# A Nanobody on a YceI-like Domain: Reading an Interface Edit by Edit

## The surface and the starting binder

The target is a lipid/polyisoprenoid-binding YceI-like domain-containing protein from Alteromonadaceae. The surface covered by the binder has a greasy, aromatic center: Y105, T108 and L109 on a helix, H63 on a strand, and W114, W186 and V187 on loops. Around it lies a polar, largely acidic rim that includes E111, D113, E179, S180 and E185.

Target sequence: MLETQLRFEGALKTRQQGNGDYSFYLSLLLLLMTAFIYTPSSFAQEKFSVSAKNSQVTFAGVHVGMQFSGVFDKWNADIVLPPAASPQILATFYVASAKTGDSTYDSTLPEGDWFDVENHPKSIFESSQIVAKDKDYAVTGTLTLRGISQPVAFLLKNNETTLTASFTIDRLAYNIGMESDPDAEWVNKEIKMTLTLQKQ

The binder is a nanobody, a single antibody domain that makes its contacts through three loops, CDR1 to CDR3. Numbering is sequential along each chain.

Starting binder sequence: EVQLQESGGGLVQAGGSLRLSCAASGRRFRYMPVGWFRQAPGKEREFVAEISASGGSTYYADSVKGRFTISRDNAKNTVYLQMNSLKPEDTAVYYCAARRPFEAEYAYWGQGTQVTVSS

In silico complex, binder last:
Amino acid sequence: MLETQLRFEGALKTRQQGNGDYSFYLSLLLLLMTAFIYTPSSFAQEKFSVSAKNSQVTFAGVHVGMQFSGVFDKWNADIVLPPAASPQILATFYVASAKTGDSTYDSTLPEGDWFDVENHPKSIFESSQIVAKDKDYAVTGTLTLRGISQPVAFLLKNNETTLTASFTIDRLAYNIGMESDPDAEWVNKEIKMTLTLQKQ
Amino acid sequence: EVQLQESGGGLVQAGGSLRLSCAASGRRFRYMPVGWFRQAPGKEREFVAEISASGGSTYYADSVKGRFTISRDNAKNTVYLQMNSLKPEDTAVYYCAARRPFEAEYAYWGQGTQVTVSS
């Protein structure tokens, strides 16, 4: 055993100079373990695409006191979420793909006073701002429908496997049914949109 | 408010032709699908044809396909039924009717016009 206090101080200097291998390996091991603890959380879903194949966009309204709902069978969206640089959502909807399960509704929706699919085959959503709100996202942007652009805002809820949102549009602000039903006598002006988007 | 009036009925020989007209009042008529129906004595009223509000889509009962043509002129607020190759079985009172967008049932009816096809 080394001579105690003086050899201990000298041994500490000597061990730090010549035998610091354990201290160096312990420090290196701690660095490696802290690097493991600091593994960058992968934002695997920072940039991804969704479509009608794995996700759903629904619309719902009221016709003379009776609820109706439908889906768009053809649409896609490109999604970039915070904290990615330049967050953006860009979605395209093919309005002729609207289906309600009712043949009368489905034959009426494409007509020129309604969606006017002949002249306006696409509806486009483009975000202007996406702000993280805890795990969720506050989204604002512009919906262009029937060739008319209106502001839209919604909370995109971040669930385990999905992103979900709902918001209401005014169909008359897009001139949908404006000639035949300008006072919303037959169809309420409020149309509820519901999004269920699969996370990638 | 929409009001409908049929015209153009009458007596015709088998194999002949007639054109029915449905004249309407009210600015909303051009936004309404319009159908033709017929009722023979002792029978239920049956569907004949329908035209969409824009005129872009038409639908026919099987018994009249290829013989009857529905058309519309929204500038004149009028819907037509061209009836060719008429048969005695086509003898009926013909009614035009209009329905609101998104409604399957016809809410507005004309008084009817008689069509008689002699053999």

All structures and binding effects described here are computed predictions, not measurements.

In the starting model, binder F102 (CDR3) sits in the greasy center against H63, Y105, T108, L109, W114 and V187. Beside it, R100 and P101 lie on W186, P101 also touches W114, and E103 rests on H63. From CDR1, R28 forms a salt bridge with E185 and a hydrogen bond to the backbone of S180, M32 meets W186, and Y31 lies over D113, E179 and S180 while hydrogen bonding to E179. From CDR2, S54 hydrogen bonds to E111 through both its side chain and its backbone.

Each variant below was built on the best design so far, called the parent.

## Y to L at position 31, with R to Y at position 99

It is the pair Y to L at position 31 and R to Y at position 99 that was evaluated, and the resulting binder was predicted to be a much looser binder of the target than the parent. Y31 had covered D113, E179 and S180 and hydrogen bonded to E179; R99, in CDR3, had only grazed T104. The variant's placement was too uncertain to read new contacts. Leucine cannot hydrogen bond through its side chain, which may have contributed, but the two edits were not separated. The parent stayed.

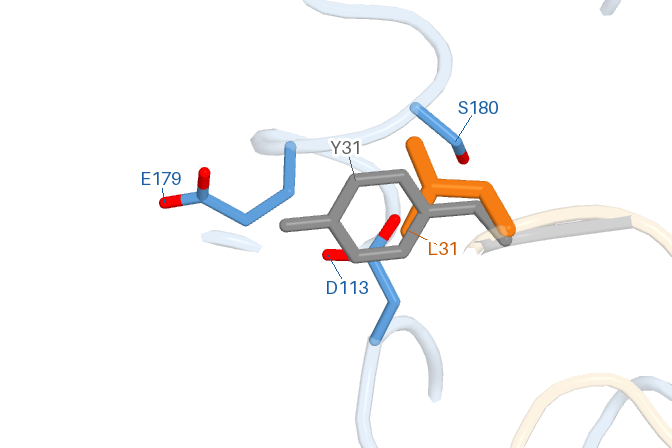
Y to L at position 31, laid onto the earlier design's pose, near target residues D113, E179 and S180; the old side chain is gray, the new one orange and the target's residues blue. Only one of the repeated predictions is pictured each time, with dashes for its possible hydrogen bonds; the description keeps to bonds found in a majority of the models.

## A to H at position 104

As far as binding the target goes, A to H at position 104 was predicted to be neutral. A104, in CDR3, had made only slight contact with the target's T104. The histidine lay against that residue and the target's D102, and hydrogen bonded to D102. A new polar contact at the edge of an interface may be offset by the cost of giving up water, though the contacts alone do not settle this. The parent was kept.

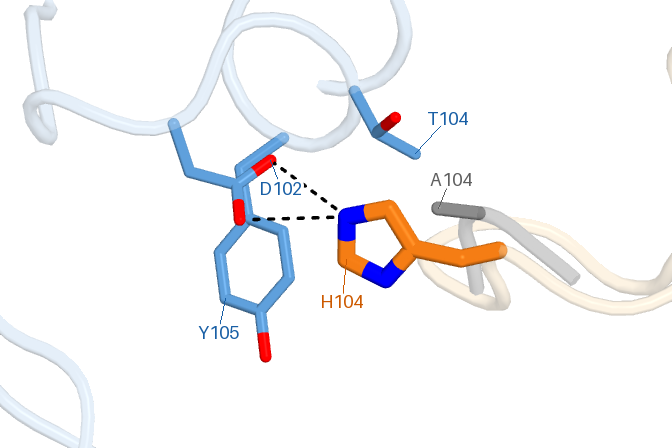
A to H at position 104, with target residues D102, T104 and Y105.

## Y to F at position 31, with A to L at position 53

Our calculations indicated that Y to F at position 31 combined with A to L at position 53 strongly disfavored complex formation with the target. Phenylalanine keeps the ring of Y31 but lacks the hydroxyl, so it cannot replace the side-chain hydrogen bond to E179. A53, in CDR2, had lightly touched E111, and leucine is bulkier. Either change could have done the harm, and the model gave no dependable pose to choose between them. The parent remained in place.

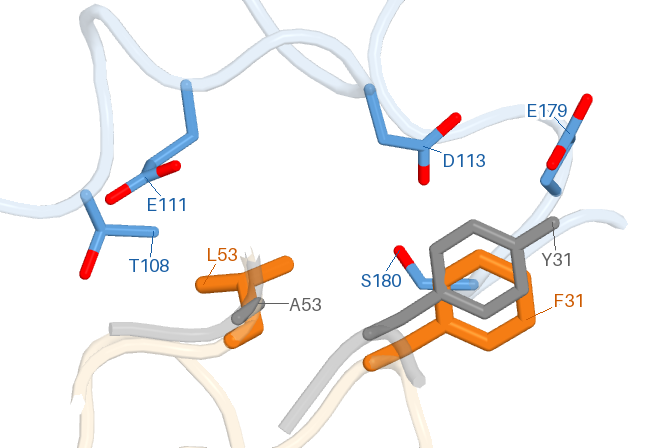
Y to F at position 31 and A to L at position 53, with target residues T108, E111, D113, E179 and S180.

## G to Q at position 56, with F to W at position 102

The mutant carrying G to Q at position 56 and F to W at position 102 should bind the target more avidly than the parent, according to the predictions. G56, in CDR2, had no steady contact; Q56 hydrogen bonded to E118. W102 kept every contact of F102 and added F68. These gains came despite the loss of M32's contact with W186 and E103's packing on H63. The larger aromatic side chain may fill the greasy center better, but the glutamine may share the credit. This double variant became the new parent.

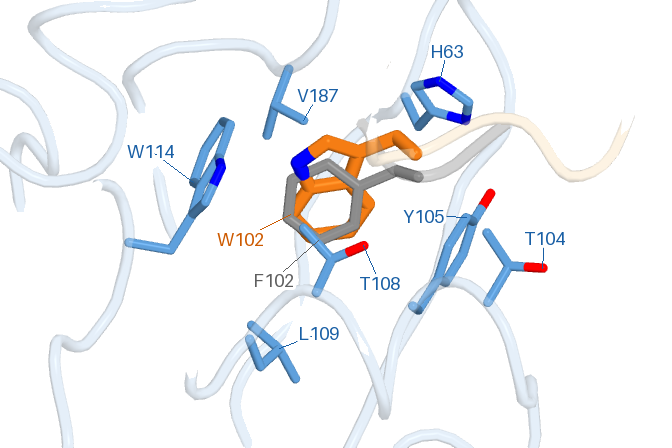
F to W at position 102, with target residues H63, T104, Y105, T108, L109, W114 and V187.

## R to W at position 100

It is R to W at position 100 that was evaluated next, and the resulting binder was predicted to be a much looser binder of the target than the parent. Both the old arginine and the new tryptophan lay against W186, so the direct contact survived. Elsewhere, R28 lost its hydrogen bond to the backbone of S180, and P101 lost its packing on W186. The bulky, uncharged replacement may have disturbed its neighbors. The parent was unchanged.

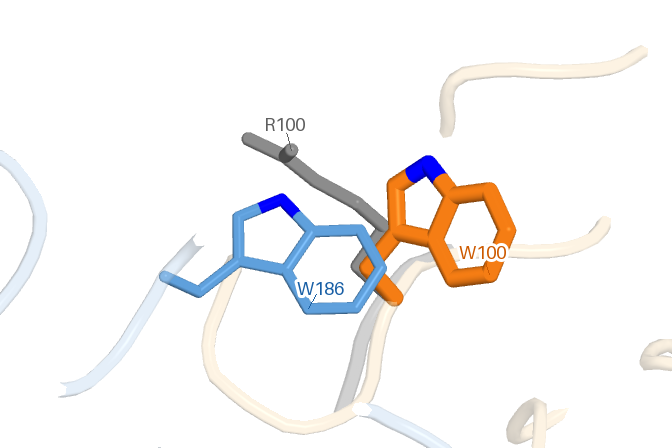
R to W at position 100, with target residue W186.

## W to Y at position 102

As far as binding the target goes, W to Y at position 102 was predicted to be strongly detrimental. In the parent, W102 touched H63, F68, Y105, T108, L109, W114 and V187. No reliable contacts could be assigned to the tyrosine. It is still aromatic, but smaller and more polar at its tip, which may suit this greasy center less well. As a single edit, this variant isolates the effect of the position. The parent carried on.

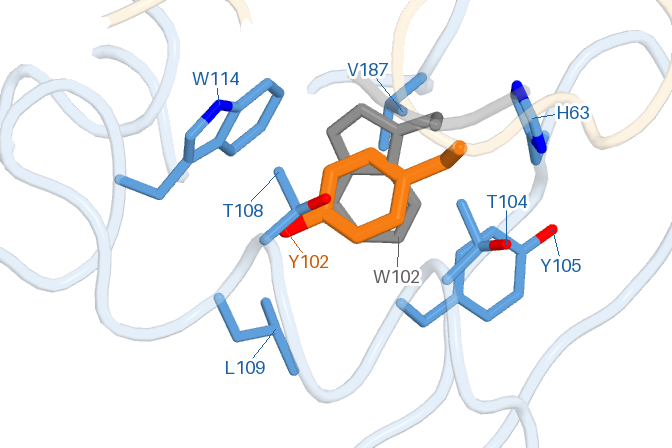
W to Y at position 102, with target residues H63, T104, Y105, T108, L109, W114 and V187.

## R to K at position 99, with W to F at position 102

Our calculations indicated that R to K at position 99 together with W to F at position 102 strongly disfavored complex formation with the target. R99 had made only slight contact with T104 and S107, and lysine preserves its positive charge. W102 had the far larger set of contacts, and phenylalanine offers a smaller ring. That makes the lost aromatic bulk a plausible cause, but the pairing leaves it unproven, and the predicted pose was too uncertain to help. The parent was retained.

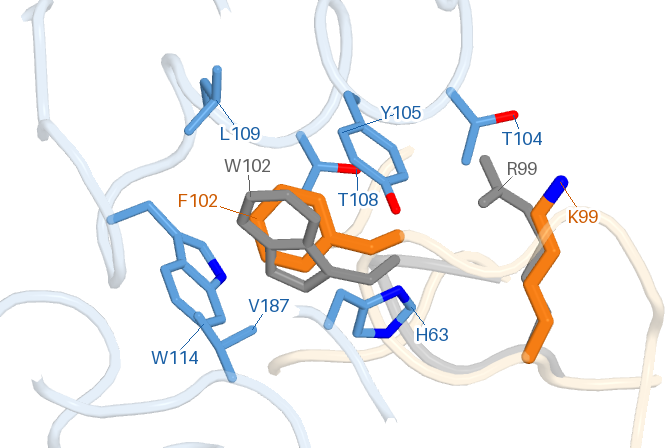
W to F at position 102 and R to K at position 99, with target residues H63, T104, Y105, T108, L109, W114 and V187.

## R to T at position 28, with W to L at position 102

The mutant with R to T at position 28 and W to L at position 102 should bind the target far less avidly than the parent, by prediction. R28 had bridged to E185 and hydrogen bonded to the backbone of S180; T28 only brushed S180. L102 still met Y105, T108, L109 and W114 and gained W186, but lost H63, F68 and V187. The variant thus gave up both a charge pairing and aromatic bulk, and their shares cannot be divided. The parent held its place.

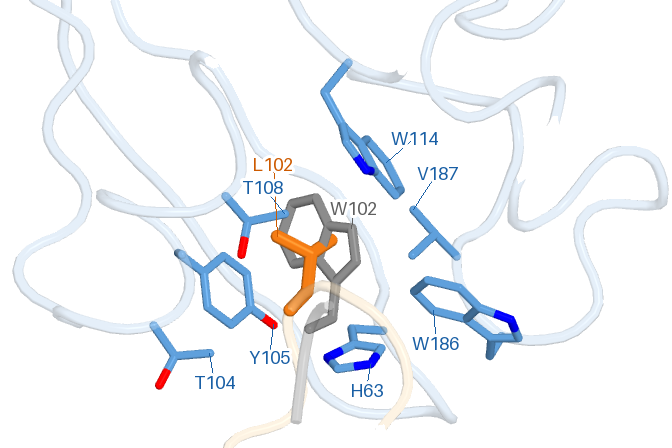
W to L at position 102, with target residues H63, T104, Y105, T108, W114, W186 and V187.

## E to D at position 103

It is E to D at position 103 that was evaluated here, and the resulting binder was predicted to be a tighter binder of the target than the parent. Both E103 and D103 hydrogen bonded to H63, and M32 regained its contact with W186. Aspartate keeps the negative charge on a shorter side chain, which may fit more comfortably, although the contacts do not fully explain the gain. This variant became the new parent.

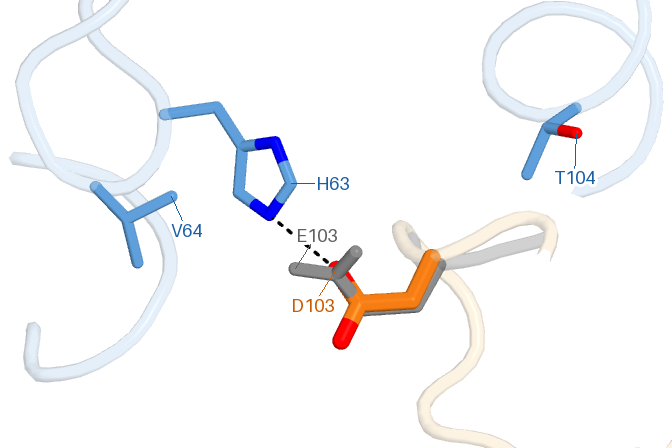
E to D at position 103, with target residues H63, V64 and T104.

## Y to K at position 31, with P to H at position 101

As far as binding the target goes, Y to K at position 31 with P to H at position 101 was predicted to be strongly detrimental. Y31 had its contacts with D113, E179 and S180; P101 had packed on T108 and W186, with a backbone hydrogen bond to T108. Lysine could in principle attract the acidic residues, but it lacks an aromatic ring. No trustworthy pose emerged, and the blame cannot be divided. The parent was not replaced.

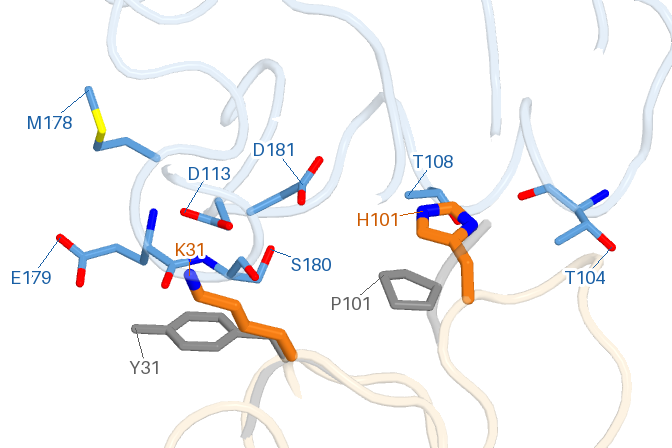
Y to K at position 31 and P to H at position 101, laid onto the earlier design's pose, with target residues T104, T108, D113, M178, E179, S180 and D181.

## P to S at position 101

Our calculations indicated that P to S at position 101 strongly disfavored complex formation with the target. The backbone hydrogen bond to T108 survived, but the packing on T108 and W186 did not. R28 also lost its hydrogen bond to the backbone of S180 and M32 its contact with W186, while S52 gained a hydrogen bond to E111. Serine is smaller and more polar than proline, so lost nonpolar contact is a likely reason. The parent stood.

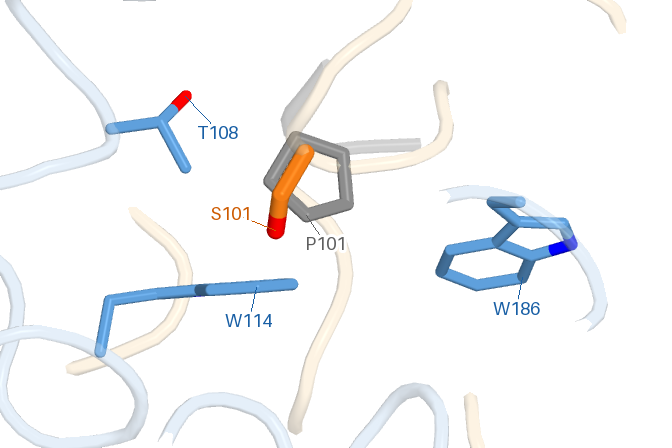
P to S at position 101, with target residues T108, W114 and W186.

## Y to H at position 31, with A to P at position 53

The mutant with Y to H at position 31 and A to P at position 53 should bind the target far less avidly than the parent, the model suggests. Histidine is a smaller, more polar ring than tyrosine and may not replace its contacts with D113, E179 and S180. Proline at 53 could also stiffen CDR2 near E111. With no settled pose and two edits at once, neither explanation can be confirmed. The parent was left as it was.

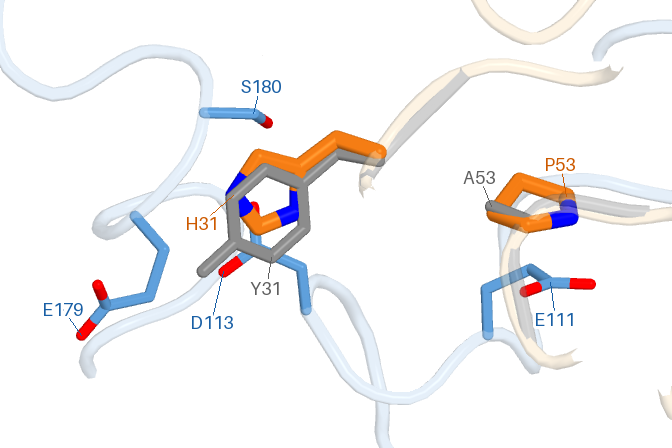
Y to H at position 31 and A to P at position 53, laid onto the earlier design's pose, with target residues E111, D113, E179 and S180.

## S to R at position 54

It is S to R at position 54 that was evaluated, and the resulting binder was predicted to be a much looser binder of the target than the parent. S54's two hydrogen bonds to E111 disappeared. R54 instead packed on G112, hydrogen bonded to its backbone and formed a salt bridge with E179, but it also came close to the target's R146, a like charge. Y31 lost contact with D113, and P101 with T108. The large, charged side chain probably cost more than its new bonds returned. The parent was kept on.

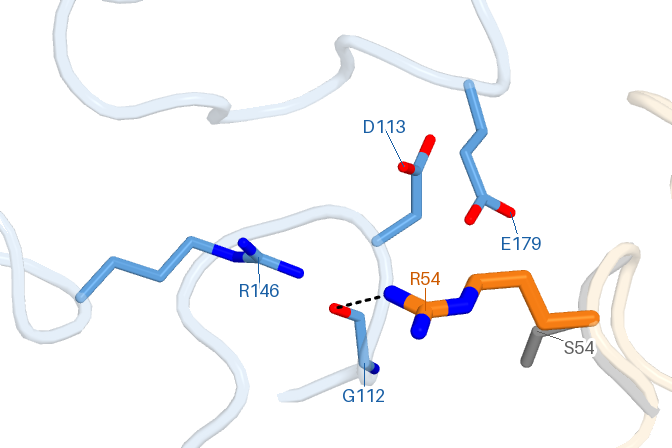
S to R at position 54, with the old binder laid onto the new pose, near target residues G112, D113, R146 and E179.

## Y to M at position 31

As far as binding the target goes, Y to M at position 31 was predicted to be strongly detrimental. M31 still lay on E179 and S180, but the contact with D113 and the hydrogen bond to E179 were gone. R28 lost its hydrogen bond to the backbone of S180, S54 its backbone hydrogen bond to E111, and P101 its packing on T108. Methionine is greasy and flexible, without tyrosine's hydroxyl, so it is probably a poor match for this polar rim. The parent did not change.

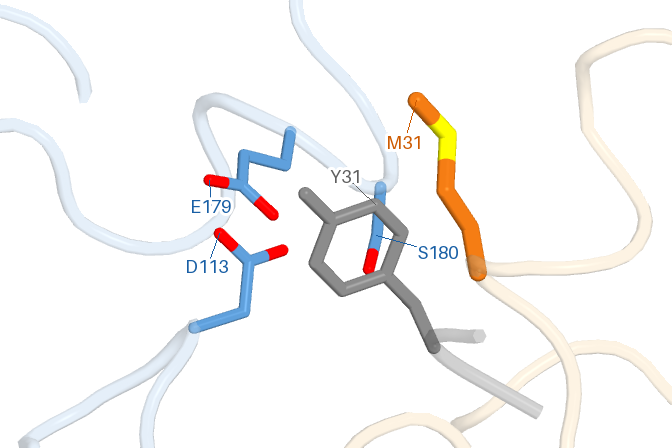
Y to M at position 31, with target residues D113, E179 and S180.

## Y to L at position 31, with S to R at position 54

Our calculations indicated that Y to L at position 31 with S to R at position 54 strongly disfavored complex formation with the target. L31 touched only E179, and R54 only G112, so the hydrogen bonds of Y31 to E179 and of S54 to E111 were lost. R30 gained a salt bridge with E179, but R28 lost its salt bridge with E185 and its packing on W186, and M32 also left W186. One new charge pairing probably could not make up for so many losses. The parent remained the best.

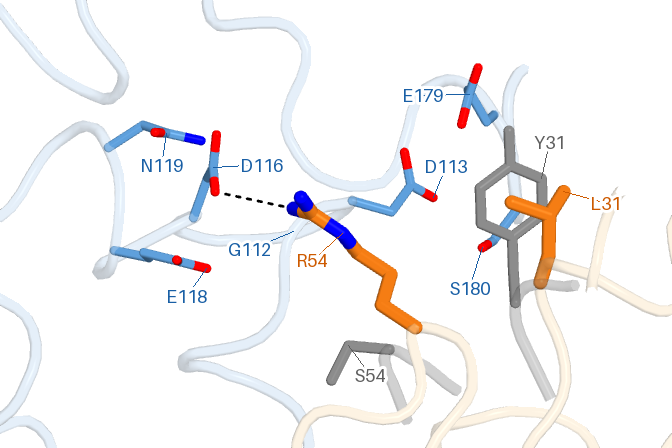
Y to L at position 31 and S to R at position 54, with target residues G112, D113, D116, E118, N119, E179 and S180.

## The best design

The best design overall is the parent that carries Q56, W102 and D103. It is predicted to bind far more strongly than the starting binder.

Final binder sequence: EVQLQESGGGLVQAGGSLRLSCAASGRRFRYMPVGWFRQAPGKEREFVAEISASGQSTYYADSVKGRFTISRDNAKNTVYLQMNSLKPEDTAVYYCAARRPWDAEYAYWGQGTQVTVSS

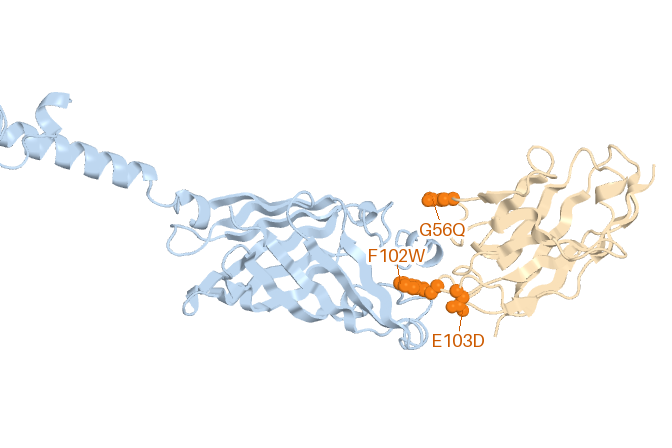
The whole final complex, with the target in pale blue, the binder in pale orange and the side chains that differ from the start as orange spheres.

## What this target wants from a binder

The predictions favor a large aromatic side chain at position 102, in the greasy center around Y105, L109 and W114. Tryptophan is the best supported: tyrosine alone was much worse, while phenylalanine and leucine also fared badly, though alongside other edits. Next to it, P101 appears to supply nonpolar contact that serine does not, and R100 is preferred to tryptophan against W186.

On the acidic rim, tyrosine is favored at position 31, where it combines broad contact with a hydrogen bond to E179. Methionine alone was much worse; leucine, phenylalanine, lysine and histidine were tried only in combination. At position 54 the small, polar serine suits E111, and arginine is best avoided. R28 looks useful for its pairing with E185, but its one replacement came together with a change at 102.

At position 103, a short acidic side chain beside H63 is favored over a longer one. Glutamine at 56 may help by reaching E118, though it was never tested apart from W102. Position 104 seems tolerant, at least of histidine. The broad lesson is to fill the center with aromatic bulk, keep the rim's polar contacts, and be wary of edits that gain one contact while unsettling their neighbors.